# Designing an antibody Fv against the trigger factor PPIase domain

The target is the FKBP-type prolyl isomerase domain of trigger factor from Mesomycoplasma hyopneumoniae.

Target sequence: GDVINFNFKGFIDDEPFDGGEGENFDLRIGSNSFIAGFEEQLVGLEIKKEADIYVTFPENYQVHTYANKKARFRVKINKIKENQPA

Starting Fv: VH: EVQLVQSGAEVKKPGESLKISCKGSGYSSKLYEIGWVRQMPGKGLEWMGMIDMSESKAYYSEKFKVQVTISADKSISTAYLQWSSLKASDTAMYYCARVRGWRTPEKFYWGQGTLVTVSS VL: DIVMTQTPLSLSVTPGQPASISCRSSQSLLDSGGKIQLHWYLQKPGQSPQLLIYEASNRASGVPDRFSGSGSGTDFTLKISRVEAEDVGVYYCMQFVQSLPTFGQGTKVEIK

The two are predicted to dock like this:
Amino acid sequence: GDVINFNFKGFIDDEPFDGGEGENFDLRIGSNSFIAGFEEQLVGLEIKKEADIYVTFPENYQVHTYANKKARFRVKINKIKENQPA
Amino acid sequence: EVQLVQSGAEVKKPGESLKISCKGSGYSSKLYEIGWVRQMPGKGLEWMGMIDMSESKAYYSEKFKVQVTISADKSISTAYLQWSSLKASDTAMYYCARVRGWRTPEKFYWGQGTLVTVSS
Amino acid sequence: DIVMTQTPLSLSVTPGQPASISCRSSQSLLDSGGKIQLHWYLQKPGQSPQLLIYEASNRASGVPDRFSGSGSGTDFTLKISRVEAEDVGVYYCMQFVQSLPTFGQGTKVEIK
Repeated sequence: GDVINFNFKGFIDDEPFDGGEGENFDLRIGSNSFIAGFEEQLVGLEIKKEADIYVTFPENYQVHTYANKKARFRVKINKIKENQPA
Repeated sequence: EVQLVQSGAEVKKPGESLKISCKGSGYSSKLYEIGWVRQMPGKGLEWMGMIDMSESKAYYSEKFKVQVTISADKSISTAYLQWSSLKASDTAMYYCARVRGWRTPEKFYWGQGTLVTVSS
Repeated sequence: DIVMTQTPLSLSVTPGQPASISCRSSQSLLDSGGKIQLHWYLQKPGQSPQLLIYEASNRASGVPDRFSGSGSGTDFTLKISRVEAEDVGVYYCMQFVQSLPTFGQGTKVEIK
């Protein structure tokens, strides 16, 4: 999968949360390192334009503060790095 | 710098009540949990429970759910651990801990500990 | 609750020699995101616990490379390739796959 480099800031009920912000973050599509539904929305976005992604933490997430919470991620894609298959 | 500062050591008698505190500072987020960990003299670490600071909602291990009350005052970023009637077996070091972030929940900030001694 | 069982509960080690600590969980520690929620902590005498290894095999920041973790499923191992005097303390494995973590009983490491 391709690698998307992007900036992000996450909010739950308009409050930022720890680990919810990053700059020049590389996400390999297919890695599933973010909340389910995040990658699908990210790949549909226009490069270098701010957009909001909406996801919901799993109900059984181990940190109860975030479980079943809706998160809004303000994102901006900086560049897309194509992965070269073997 | 994130810090968790716990209230000072306590010397109490059986049957007395006690409320110890854990005050956080140095962070901007109000979306976090504070947990409490007991360490009896010469024994291992035991997770007692946690409180969601934003909702002031506590949850407990089965062992501790009837022994203590965990509460919070989010206006001053402070969590509490409370006993209504102390027993000699409550003598222990008590630590508070805070999860650092959603992608690294295993990384905690730890308080310095509060020694509670209960003896007649 | 997930039960975490450590062996041995005590180690007495000649300086410079290796040490190995085993941790077994009563059920899988793999979370829904594919991460192994097994972590190792060291509590040095008189100190709060400090993270050594996270997600079974990753060293925390500032942890010397003589510490390594391995394992999967329900069986995990912490190894110290060469024990030094500063490594004295109690080592705990901890699961955090559920809403409350649980520690193993601890393994006390001493220099003999």

The site includes an aromatic-rich patch (F17, F34, I35, F57, Y66), an acidic loop bearing E15 and D18, and a loop-to-helix stretch from Q62 to T65. Numbering is sequential along each chain. Antibody residues are labelled heavy or light; all others belong to the target. Every structure and outcome here comes from prediction, and none has been measured.

## 1. Heavy W102->Y

Heavy W102->Y is predicted to weaken binding relative to the parent, meaning the best design so far. This CDR-H3 tryptophan lies against the aromatic patch and hydrogen-bonds to the D18 and G19 backbones. The variant cannot be placed reliably, but a smaller, more polar ring probably fills the patch less well.

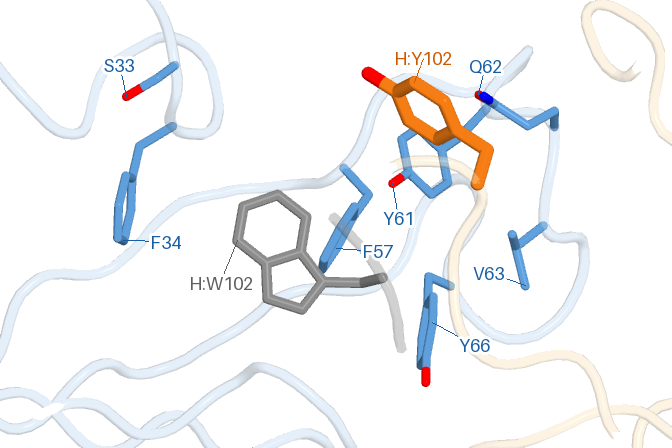
Heavy W102->Y overlaid on the parent's pose near target F34, F57 and Y66, with the old side chain gray, the new orange and the target blue. Each close-up shows one of several predicted models, with close polar atoms joined by dashes; the text follows the consensus of the predictions, so the two can differ.

## 2. Light D31->R

Light D31->R is expected to make little difference. The CDR-L1 aspartate only grazes Q62, whereas arginine rests against it and hydrogen-bonds to the N60 backbone. Losses elsewhere, including the bond from heavy S29 to P16, may cancel the gain.

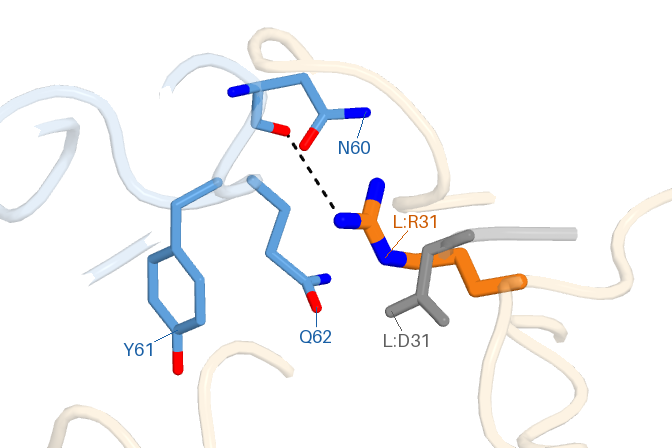
Light D31->R beside target N60, Y61 and Q62.

## 3. Heavy Y32->L and K57->S

Together, heavy Y32->L and K57->S are expected to hurt. The CDR-H1 tyrosine just brushes T65, and the CDR-H2 lysine has no lasting contact. With the variant's pose uncertain, the contacts do not explain the loss.

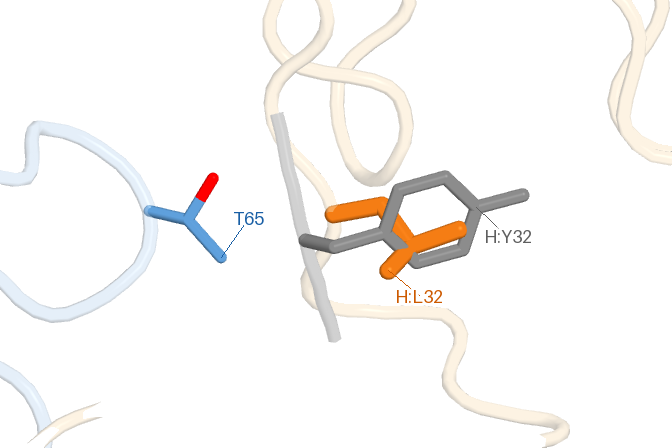
Heavy Y32->L beside target T65.

## 4. Heavy D52->S and light F96->L

The variant with heavy D52->S and light F96->L is expected to be a weaker binder. In the parent, the CDR-H2 aspartate sits against T65 and the CDR-L3 phenylalanine against Q62. Smaller side chains may loosen this packing, though no dependable pose emerges and neither replacement is tested alone.

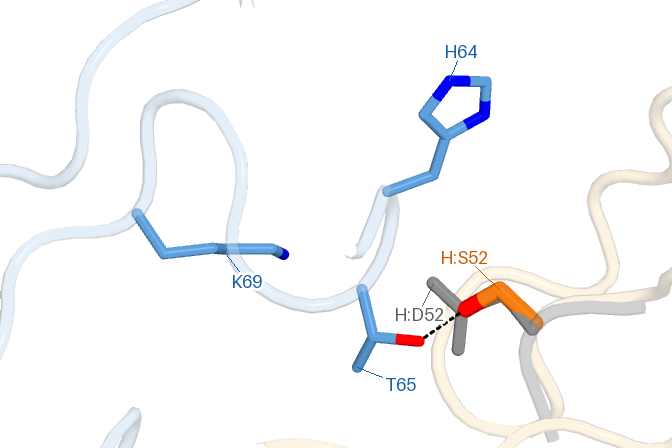
Heavy D52->S near target H64, T65 and K69.

## 5. Heavy E33->L and E55->D

Heavy E33->L with E55->D is predicted to weaken binding greatly. Heavy E33, in CDR-H1, hydrogen-bonds to the H64 and T65 backbones and the T65 side chain, while heavy E55, in CDR-H2, forms a salt bridge with K69. The new pose is unresolved, but leucine cannot make those hydrogen bonds, and aspartate may fall short of K69.

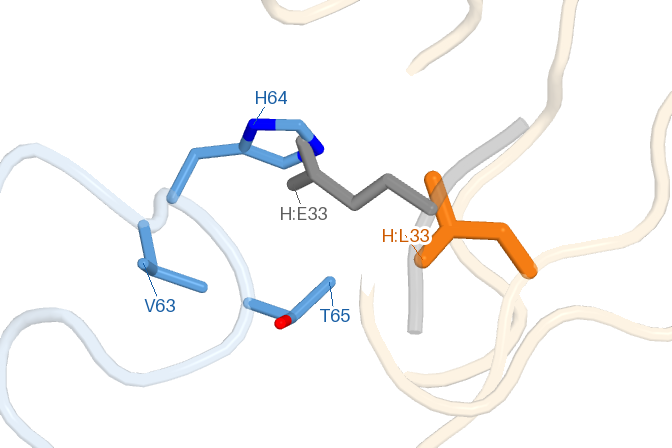
Heavy E33->L near target V63, H64 and T65.

## 6. Heavy E33->R

On its own, heavy E33->R is expected to hurt badly. Glutamate suits the start of the H64 helix, where backbone NH groups need an acceptor. Arginine is a bulky, positive donor, which plausibly explains why no convincing complex is found.

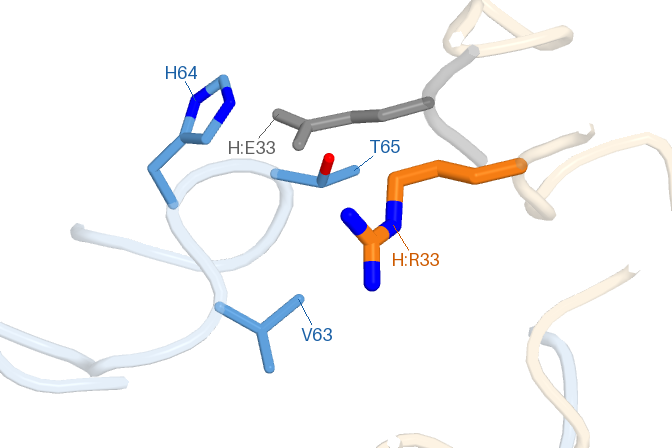
Heavy E33->R beside target V63, H64 and T65.

## 7. Heavy K30->T and E33->D

A much weaker binder is expected from heavy K30->T plus E33->D. The CDR-H1 lysine hardly meets E15, so suspicion falls on the shortened acid, which may no longer reach H64 and T65. A paired change without a reliable pose cannot confirm this.

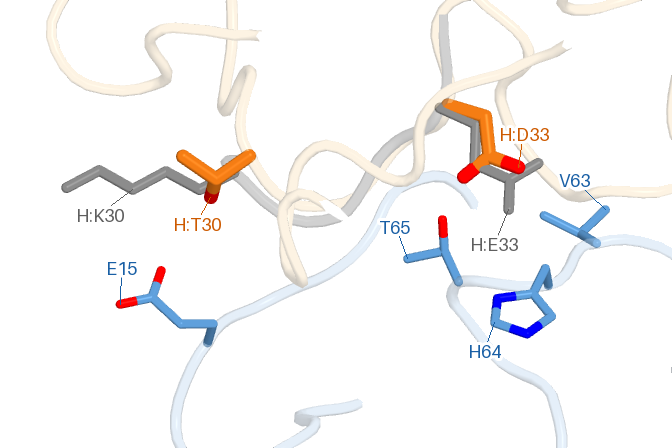
Heavy E33->D and K30->T overlaid on the parent's pose near target E15, H64 and T65.

## 8. Heavy E33->D and light S32->I

Combining heavy E33->D with light S32->I is predicted to weaken binding. The CDR-L1 serine has no regular target partner, and the variant's placement is uncertain. Lost reach toward H64 and T65 is again the likelier cause.

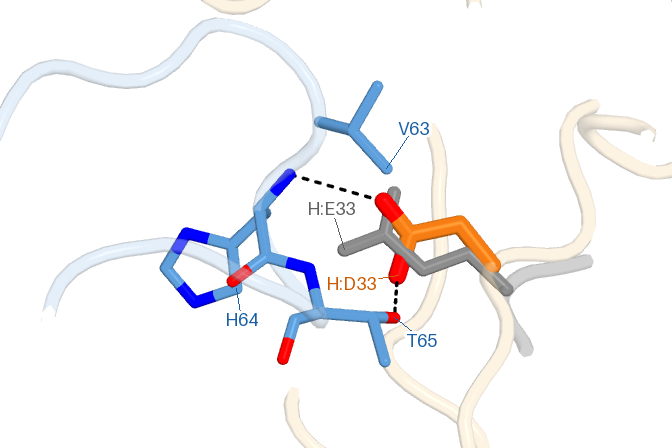
Heavy E33->D near target V63, H64 and T65.

## 9. Heavy R98->P and P105->A

Heavy R98->P and P105->A leave predicted binding about level, and the parent stays. CDR-H3 gives up its salt bridge to D18 and its packing against Q62. New contacts, including heavy M50 with H64 and light K35 with S33, may compensate.

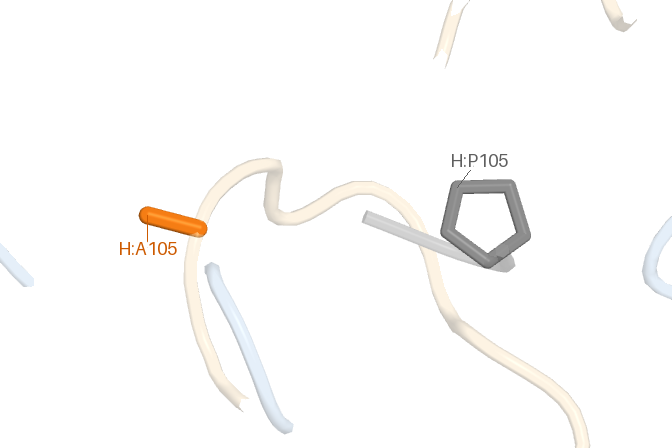
Heavy P105->A with the parent overlaid on the new pose and no target residue close enough to draw.

## 10. Heavy E33->D and E55->D

Heavy E33->D with E55->D is expected to hurt severely. Both charges survive, but each side chain loses a methylene, and no trustworthy pose results. Charge alone seems insufficient to preserve the parent's bonds to H64, T65 and K69.

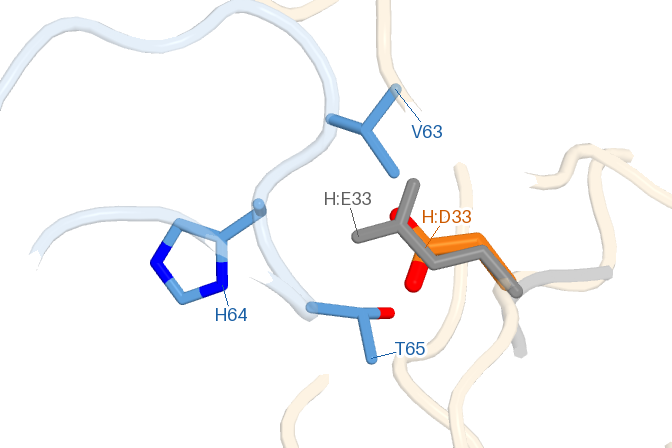
Heavy E33->D overlaid on the parent's pose beside target V63, H64 and T65.

## 11. Heavy S29->T

Heavy S29->T is predicted to strengthen binding, and this variant becomes the parent. Both residues hydrogen-bond to the P16 backbone and lie against F17, so the contacts do not explain the gain. Threonine's extra methyl might steady CDR-H1.

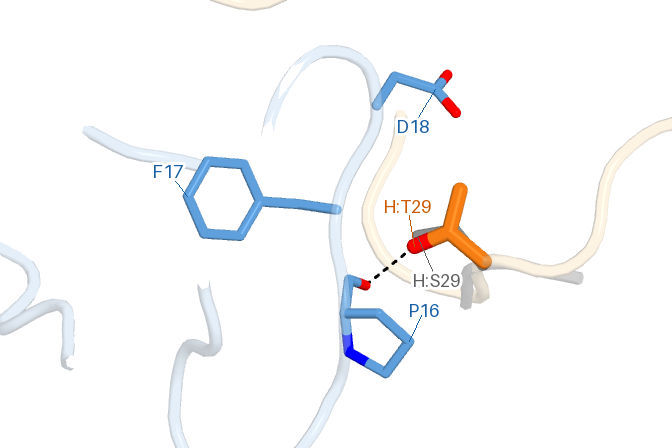
Heavy S29->T beside target P16, F17 and D18.

## 12. Heavy W102->V and light F96->Q

With heavy W102->V and light F96->Q, the Fv is expected to be a far weaker binder. The parent's tryptophan spans the aromatic patch, here including F73, and its phenylalanine leans on Q62. Valine is probably too small for the patch, although the pose is uncertain and glutamine may share the blame.

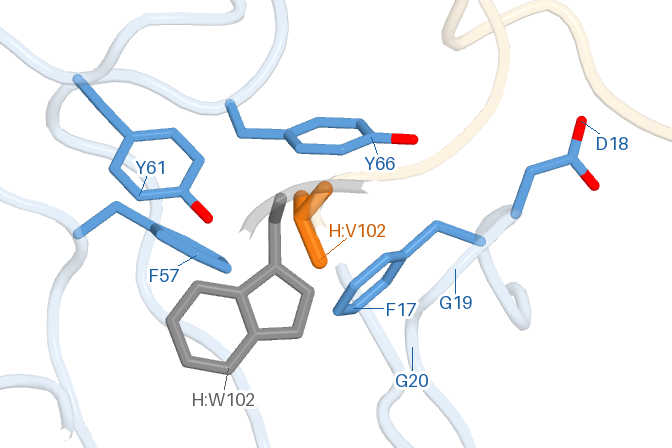
Heavy W102->V among target F17, F57, Y61 and Y66.

## 13. Heavy R103->S

Heavy R103->S is predicted to weaken binding sharply. This CDR-H3 arginine rests on F34, and the serine variant cannot be positioned with confidence. A long side chain may be needed to cover that ring, perhaps aided by cation–π attraction.

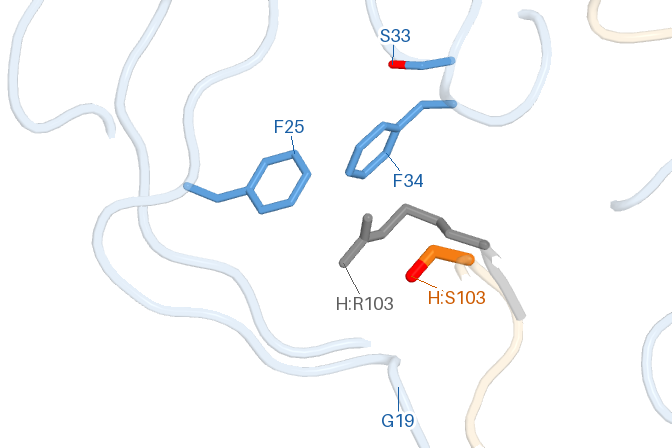
Heavy R103->S near target F25, S33 and F34.

## 14. Heavy E55->K and light Q37->E

Heavy E55->K and light Q37->E are together expected to help, and both are carried forward. In CDR-L1, a glancing contact with Q62 becomes a hydrogen bond. Heavy E33 also gains a bond to H64, and heavy R100 to Y61. Heavy E55 scarcely reaches K69 in this parent, and lysine puts a like charge near it. The light replacement thus looks the likelier contributor, but this step does not separate them.

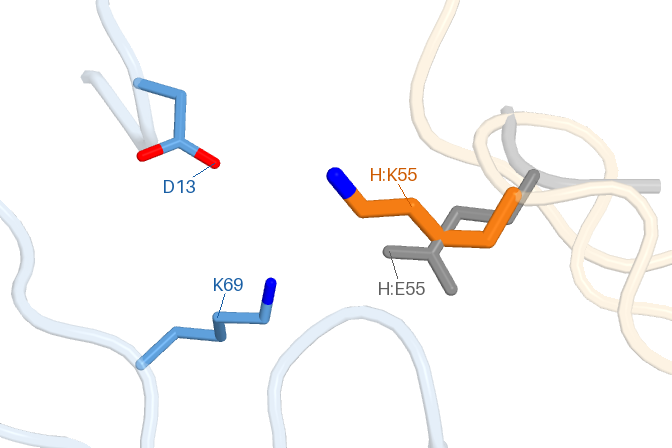
Heavy E55->K near target D13 and K69.

## 15. Heavy K30->T and L31->K

Heavy K30->T with L31->K is expected to hurt. Threonine loses the old lysine's contacts with E15. Heavy L31 nestles among I12, E15, F17 and T65, whereas its replacement forms a salt bridge with E15 and bonds to the P16 backbone. Heavy T29 and heavy E33 also lose bonds to the P16 and T65 backbones, respectively. The new polar contacts apparently do not repay these losses.

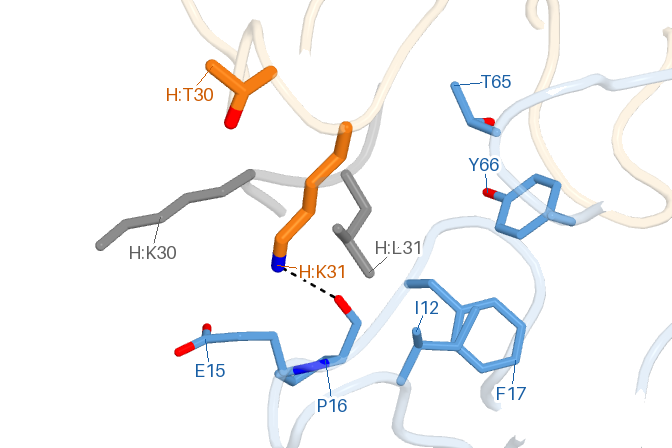
Heavy L31->K and K30->T near target I12, E15, F17 and T65.

## 16. Light G34->N and F96->Y

Light G34->N plus F96->Y is predicted to strengthen binding, and both are kept. In CDR-L1, asparagine hydrogen-bonds to the S31 backbone, where glycine has no stable contact. Tyrosine preserves the ring's packing against Q62 and V63 and adds a bond to the Q62 backbone. Light D31 also bonds to Q62, while some heavy-chain contacts lapse. Either replacement, or both, could supply the gain.

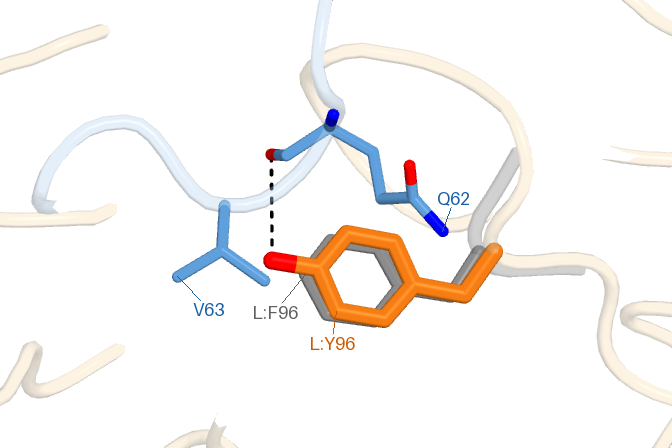
Light F96->Y beside target Q62 and V63.

## What the predictions favor

The best design comes from step 16 and carries heavy S29->T and E55->K with light G34->N, Q37->E and F96->Y. It is expected to be a far stronger binder than the start, and its interface is modelled with confidence.

Final Fv: VH: EVQLVQSGAEVKKPGESLKISCKGSGYSTKLYEIGWVRQMPGKGLEWMGMIDMSKSKAYYSEKFKVQVTISADKSISTAYLQWSSLKASDTAMYYCARVRGWRTPEKFYWGQGTLVTVSS VL: DIVMTQTPLSLSVTPGQPASISCRSSQSLLDSGNKIELHWYLQKPGQSPQLLIYEASNRASGVPDRFSGSGSGTDFTLKISRVEAEDVGVYYCMQYVQSLPTFGQGTKVEIK

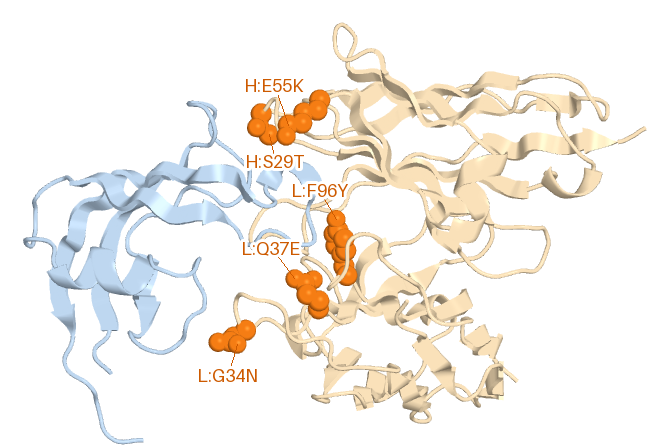
The final complex, with the target pale blue, the antibody pale orange and side chains that differ from the start as orange spheres.

The predictions favor an interface built on tryptophan at heavy 102 to fill the aromatic patch, arginine at heavy 103 against F34, and glutamate at heavy 33 to accept hydrogen bonds from H64 and T65.

Around this core, they prefer threonine at heavy 29 and, on evidence from paired replacements only, leucine at heavy 31, asparagine at light 34, and glutamate at light 37 and tyrosine at light 96 facing Q62. Salt bridges to D18 and K69 appear less important. The changes to avoid are shrinking heavy W102 or R103, reversing the charge of heavy E33, and probably shortening that glutamate or making it nonpolar.